The target is the exodeoxyribonuclease 7 small subunit from Corynebacterium nuruki.

Target sequence: MTEPTQQQTFRPLDDLSYEQARDELVEVVKILELGQMSLDESLRYWERGEELAAYCGRYLDGASKKVEEALARRDGEGQGREQGPEQGQA

Starting minibinder: DEEEEEEEESESERSALKDLIMLRIASRLKKGKEAQESLEKLIEEVKKRIEESGDDDEEDERILKKAERIQEHRADEFRLAFRFAEKLLERL

Computed backbone of the complex, before any changes:
């Protein structure tokens, strides 16, 4: 609920759920589409958007690895671990 | 002239920013596409397991639903990342 000026104060990523980060990324895109801001402000939103996208990507990477691990455990520990080099034994 | 140097520095900074944006976009889009392809293969693998094992794999069906939901999110994030970059580049 912080409203300093042009909504340039961003929450730390550690405080966001995946859904909150995704929703904020959607909002960043909408704000950039409006285009009623300086280049400096656009760069700040771009940096935030990049952070959010990276966060969402890492979250989905982690979720995908959990799916891979669940499938590998279904195959037994001696099989099904060619999915990834560092995750073959998880 | 100093004003011309400041304009050239501003244009150089904008060009460098555009290059940085393009590199970050390309890297993220490549990673996203690779992740989509990997997940698609995983989904096909789980579907084969369910088909071959019959109907006694509630766990595999849960795994499939999770993978398909993740796939939807990755497709959405890919489109968002592309729109995000497109709109920012229009302002540069």
């Amino acid at each position: 609920m912080t409203e300093p000026t042009q909504q340039q104060t961003f929450r730390p990523l550690d405080d966001l759920s995946y859904e909150q980060a995704r929703d904020e990324l959607v909002e960043v895109v909408k704000i950039l589409e409006l285009g009623q801001m300086s280049l400096d402000e656009s760069l700040r939103y771009w940096e935030r958007g990049e952070e959010l996208a990276a966060y969402c990507g890492r979250y989905l990477d982690g979720a995908s690895k959990k799916v891979e691990e669940a499938l590998a455990r279904r195959d037994g520990e001696g099989q099904g671990r060619e999915q990834g080099p560092e995750q073959g034994q998880a | 002239d100093e004003e011309e140097e400041e304009e050239e520095e501003s244009e150089s900074e904008r060009s460098a920013l555009k290059d940085l944006i393009m590199l970050r976009i390309a890297s993220r889009l490549k990673k996203g596409k690779e992740a989509q392809e990997s997940l698609e293969k995983l989904i096909e693998e789980v579907k084969k397991r369910i088909e071959e094992s019959g109907d006694d794999d509630e766990e595999d069906e849960r795994i499939l639903k999770k993978a398909e939901r993740i796939q939807e999110h990755r497709a959405d994030e890919f489109r968002l990342a592309f729109r995000f970059a497109e709109k920012l580049l229009e302002r540069l």

All structures and outcomes here are computed predictions, plausible but untested by experiment.

Is the binder's R74N variant predicted to bind better than the starting design, worse, or the same?

Prediction: Far worse. Binder R74, on helix 2, rests against target L60 and forms a salt bridge with D61. Asparagine is shorter and uncharged, and with it the binder cannot be placed reliably on the target. The starting design remains the incumbent.

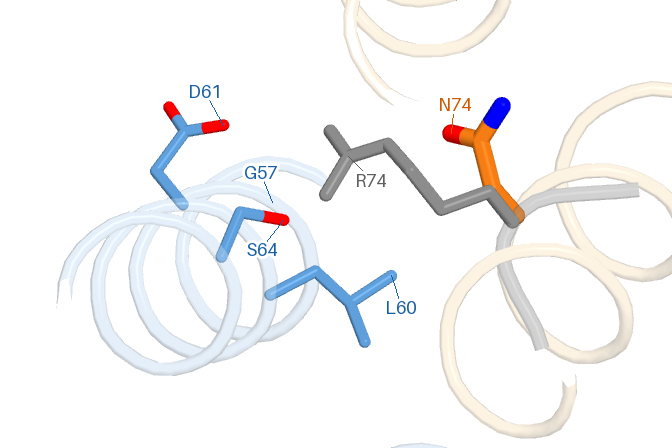
R74N near target L60, D61 and S64, with the old side chain gray, the new one orange and target residues blue. Each close-up shows one of several predicted models, with close polar atoms joined by dashes; the text counts only contacts that most of the models share.

Does R74K make this a better or a worse binder in the model?

Prediction: A far worse binder. Lysine keeps the positive charge, yet again no trustworthy arrangement emerges. Charge alone is apparently not enough in this design, and arginine stays.

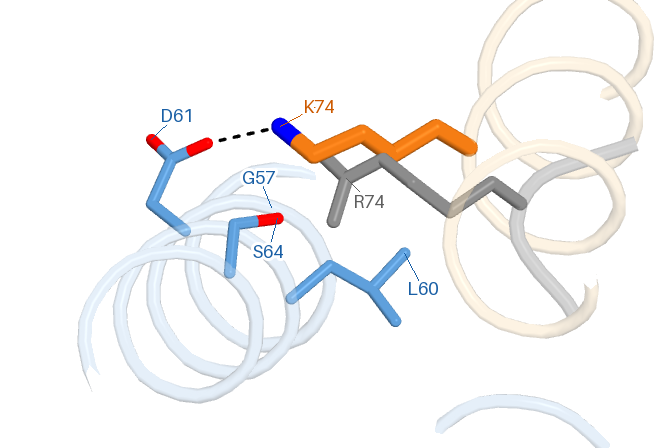
R74K beside target L60, D61 and S64.

How does E9Y affect the computed favourability of binding?

Prediction: It goes up. The glutamate in this binder loop has no lasting partner, whereas tyrosine lies against target L39 and L43 and hydrogen-bonds to D40. A ring tipped with a hydroxyl seems well suited to two leucines beside an acid. A few contacts shift elsewhere too, and this variant becomes the incumbent.

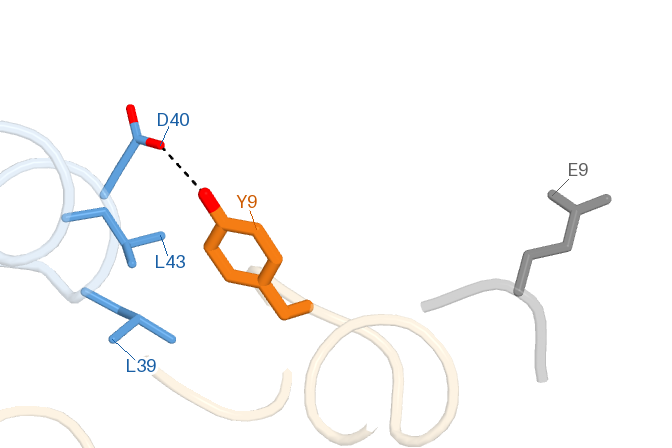
E9Y with target L39, D40 and L43, the old binder overlaid on the new pose.

Should R49S and E77I go into the affinity-maturation round together?

Prediction: Yes; the pair is expected to boost binding. On helix 1, binder R49 pairs with target D75 but sits close to the like-charged target R74. Serine instead hydrogen-bonds to that arginine. On helix 2, binder E77 bonds to the backbone of target G57, while isoleucine nestles among target R22, L25, A53 and C56. Reduced repulsion, added hydrophobic packing or both could be responsible. Both swaps carry forward.

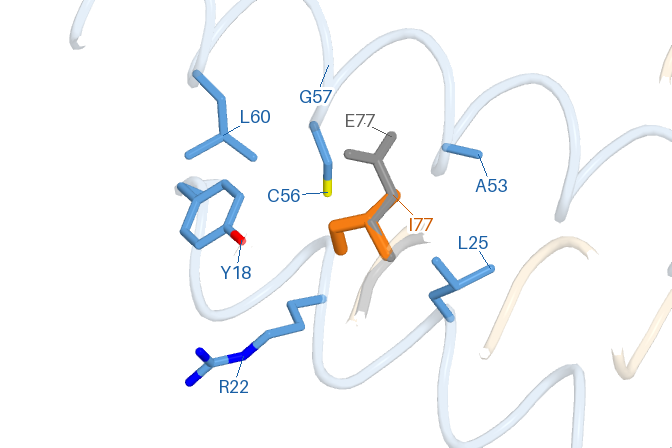
E77I among target R22, L25, A53, C56 and G57.

Is A85S better than the incumbent, worse, or the same?

Prediction: Better. Alanine on helix 2 only grazes target W46, while serine hydrogen-bonds to it. The small hydroxyl probably gives the tryptophan's ring NH a partner while adding little bulk. The swap is kept.

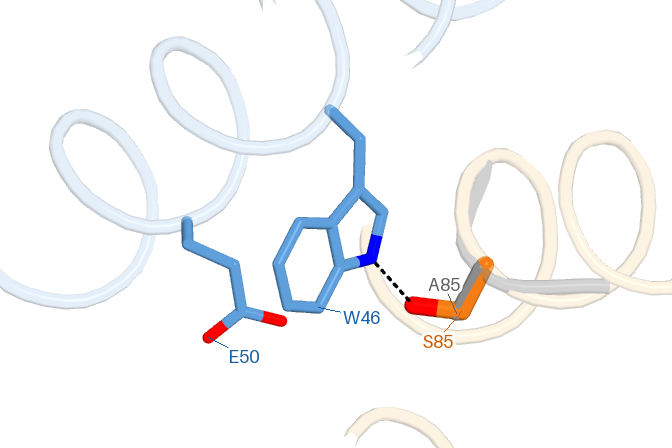
A85S beside target W46 and E50.

Would K87L be expected to make a better or a worse binder?

Prediction: Neither; it stays comparable. Lysine and leucine at this helix 2 site both lean on target L32 and E33, suggesting that the side chain's carbons matter more than its charge. The incumbent keeps lysine.

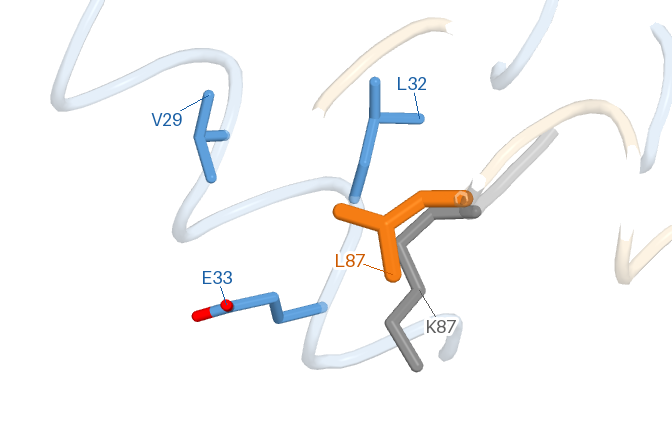
K87L near target V29, L32 and E33.

What does L92E do to the modelled favourability of binding?

Prediction: It goes down sharply. The leucine at the binder's C-terminus covers target L39, but glutamate finds no stable contact, and binder F84 also loses touch with target V28. A charged group is probably a poor cover for this greasy spot. Leucine stays.

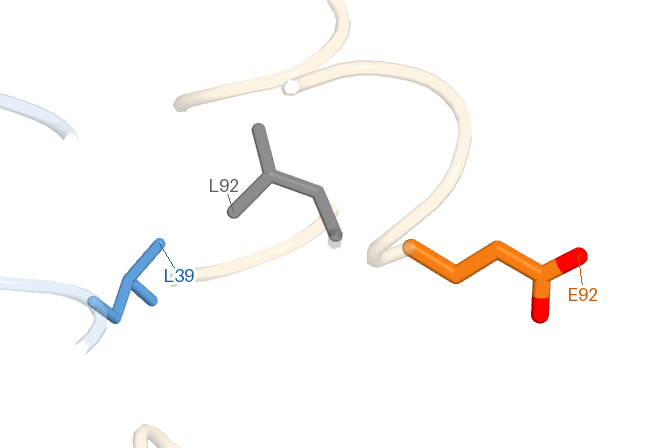
L92E beside target L39.

Does E5D belong in the affinity-maturation round?

Prediction: Optional; computed binding seems unaffected. Neither acid at this binder loop position engages the target consistently, so there is little to gain or lose. The incumbent stands.

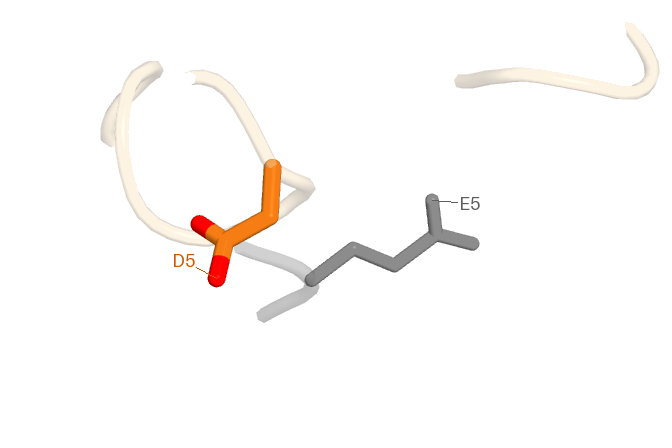
E5D, with the old binder overlaid on the new pose and no target residue near enough to draw.

How does the L88M variant compare with the incumbent?

Prediction: About the same. On helix 2, methionine sits against target S42, L43 and W46 just as leucine does. One medium-sized hydrophobic side chain appears able to replace the other, and the swap is not adopted.

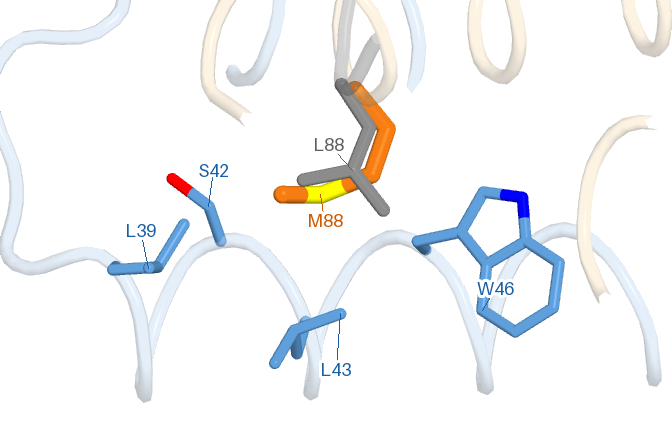
L88M against target S42, L43 and W46.

Do R74N and L88M together give a better or a worse modelled binder?

Prediction: Neither; it remains comparable. In the incumbent, binder R74 touches target L60, bridges to D61, and hydrogen-bonds to S64 and the L60 backbone. Asparagine keeps only the packing against L60. Methionine preserves leucine's contacts, and binder F84 picks up target A53.

This contrasts with the collapse R74N causes in the starting design. Perhaps the swaps adopted since then make the interface less dependent on one arginine, though help from methionine cannot be excluded. Neither swap is kept.

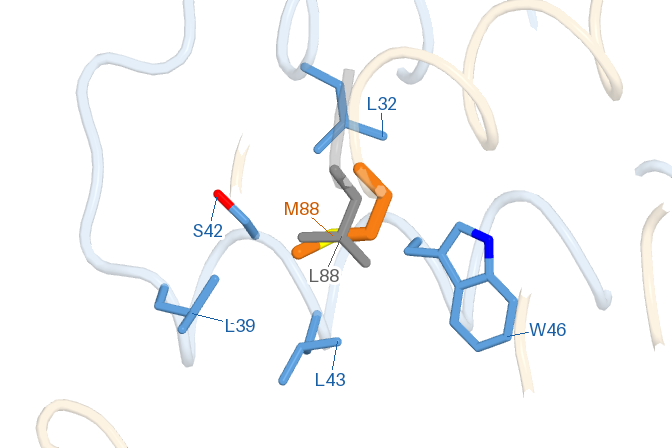
L88M, from the step with R74N, near target S42, L43 and W46.

How is the computed favourability of binding affected by R24H with L88M?

Prediction: It is essentially unaffected. On helix 1, binder R24 lies against target W46 and E50, forming a salt bridge with the latter. Histidine touches both and offers E50 a hydrogen bond, which may be a fair exchange. Methionine again matches leucine's contacts, and the incumbent is unchanged.

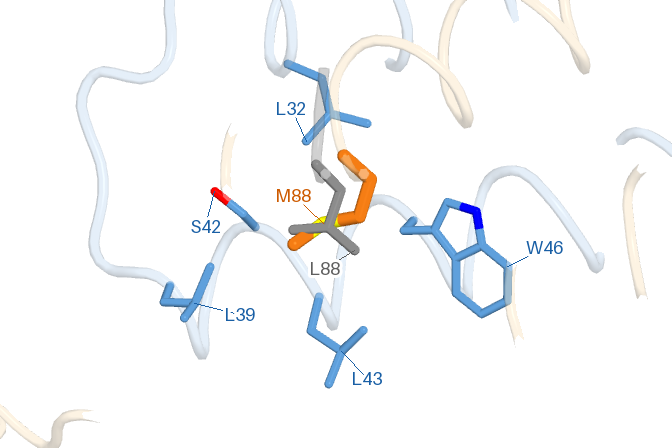
L88M, from the step with R24H, near target S42, L43 and W46.

Should D60E go forward for affinity maturation?

Prediction: Optional; modelled binding hardly moves. Either acid on helix 2 forms a salt bridge with target R74. The longer glutamate adds some packing there, but binder S49 loses its hydrogen bond to the same arginine, so the effects may cancel. Aspartate stays.

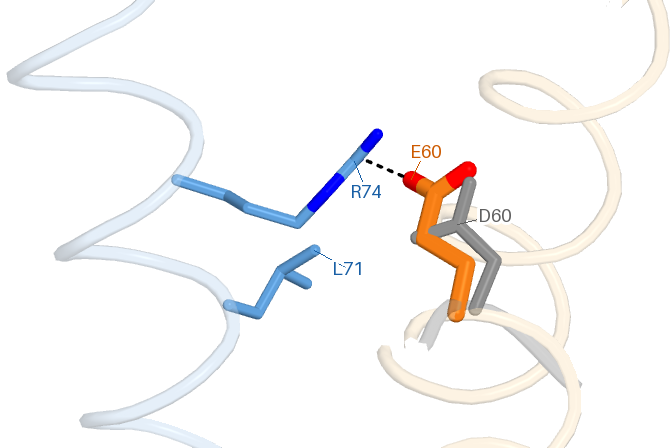
D60E near target L71 and R74.

Is E59Y better than the incumbent, worse, or level with it?

Prediction: Roughly level. Glutamate on helix 2 merely brushes target R74. Tyrosine settles against target A70 and R74 and hydrogen-bonds to the A70 backbone. The contacts do not explain why this brings no gain, and the swap is left out.

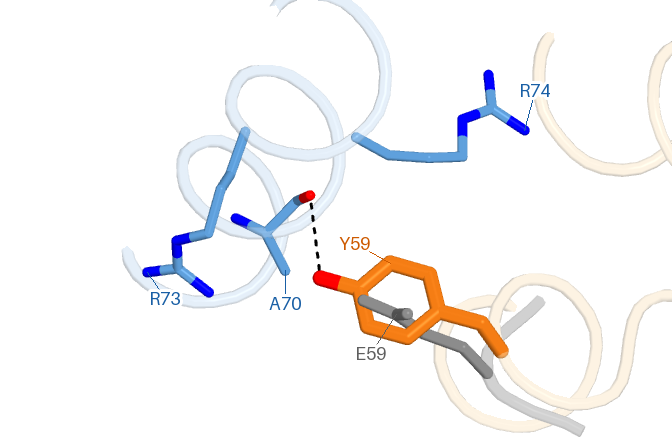
E59Y beside target A70, R73 and R74.

Is S53K expected to produce a better or a worse binder?

Prediction: Neither; the two are comparable. Serine on helix 1 has no regular contact with the target. Lysine brings a positive charge near target R74, but may be flexible and exposed enough to soften the repulsion. Serine remains.

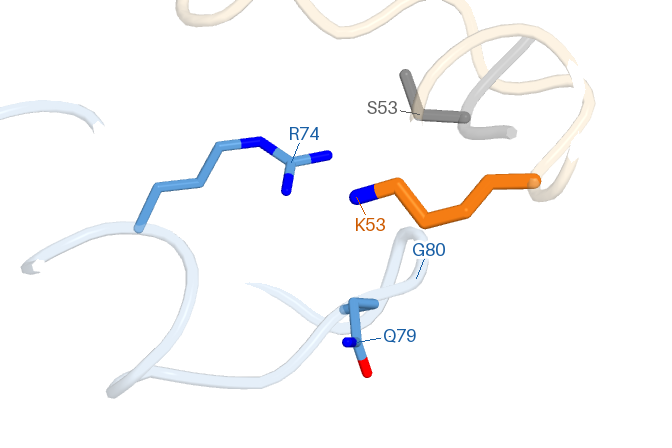
S53K near target R74, Q79 and G80.

What happens to the modelled favourability of binding with R24M?

Prediction: It holds about steady. Methionine gives up the salt bridge to target E50 but still rests on W46 and E50. Taken with the histidine variant, this suggests that covering the patch matters more than charge at binder position 24. The incumbent keeps arginine.

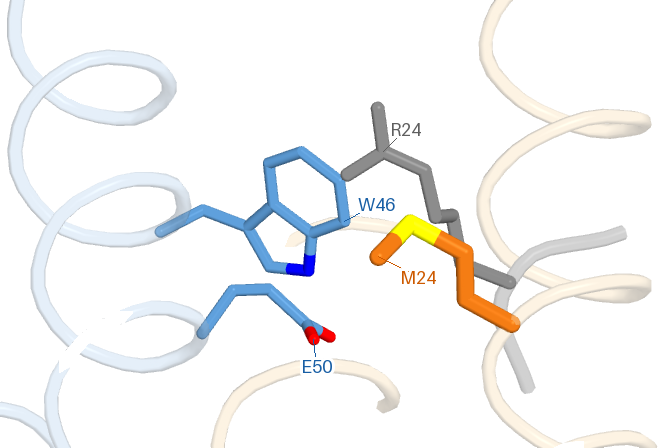
R24M against target W46 and E50.

Should R74K and L88H enter the affinity-maturation round as a pair?

Prediction: No; they are expected to undermine binding. Lysine retains contacts with target L60, D61 and S64 but loses the hydrogen bond to the L60 backbone. Histidine keeps leucine's neighbours and hydrogen-bonds to target S42, while binder R91 loses its own bond to S42 and binder Y9 parts from target L43.

New contacts, from binder F84 to target A53 and from binder R91 to the target G35 backbone, evidently do not compensate. A polar ring may unsettle this hydrophobic patch, but the lysine could also be responsible. Both swaps are dropped.

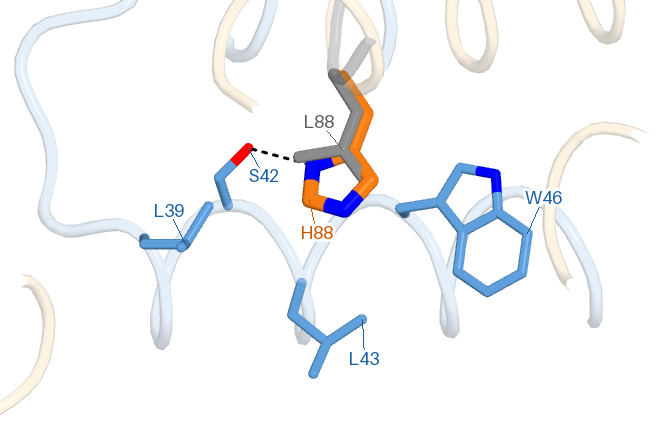
L88H among target L39, S42, L43 and W46.

The best design overall carries E9Y, R49S, E77I and A85S. It is predicted to bind far better than the starting design, with a confidently modelled interface.

Final sequence: DEEEEEEEYSESERSALKDLIMLRIASRLKKGKEAQESLEKLIEEVKKSIEESGDDDEEDERILKKAERIQEHRADIFRLAFRFSEKLLERL

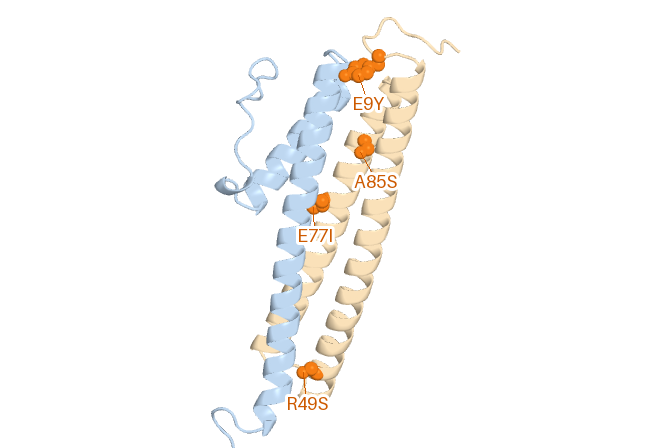
The final complex, with the target pale blue, the binder pale orange and side chains changed from the start as orange spheres.

For this target, the predictions favor a hydrophobic stripe along the binder's second helix. Binder I77, L80, F84 and L88 cover a surface that includes target L25, V29, L43 and W46, with F84 at its centre. Binder L17, L20 and I21 add cover from helix 1, while Y9 and L92 meet target L39. Position 88 accepts leucine or methionine.

Around that stripe, they favor well-placed polar groups: binder Y9 for target D40, a small serine at 85 for target W46, and an acid at 60 for target R74. Serine at 49 also meets that arginine, though its benefit is seen only alongside I77. Arginine is the safest choice at binder position 74, facing target L60, D61 and S64, whereas positions 24 and 87 tolerate uncharged side chains that preserve packing.

The predictions argue against an acid at binder position 92, against combining lysine at 74 with histidine at 88, and against replacing binder R74 before the rest of the interface is reinforced.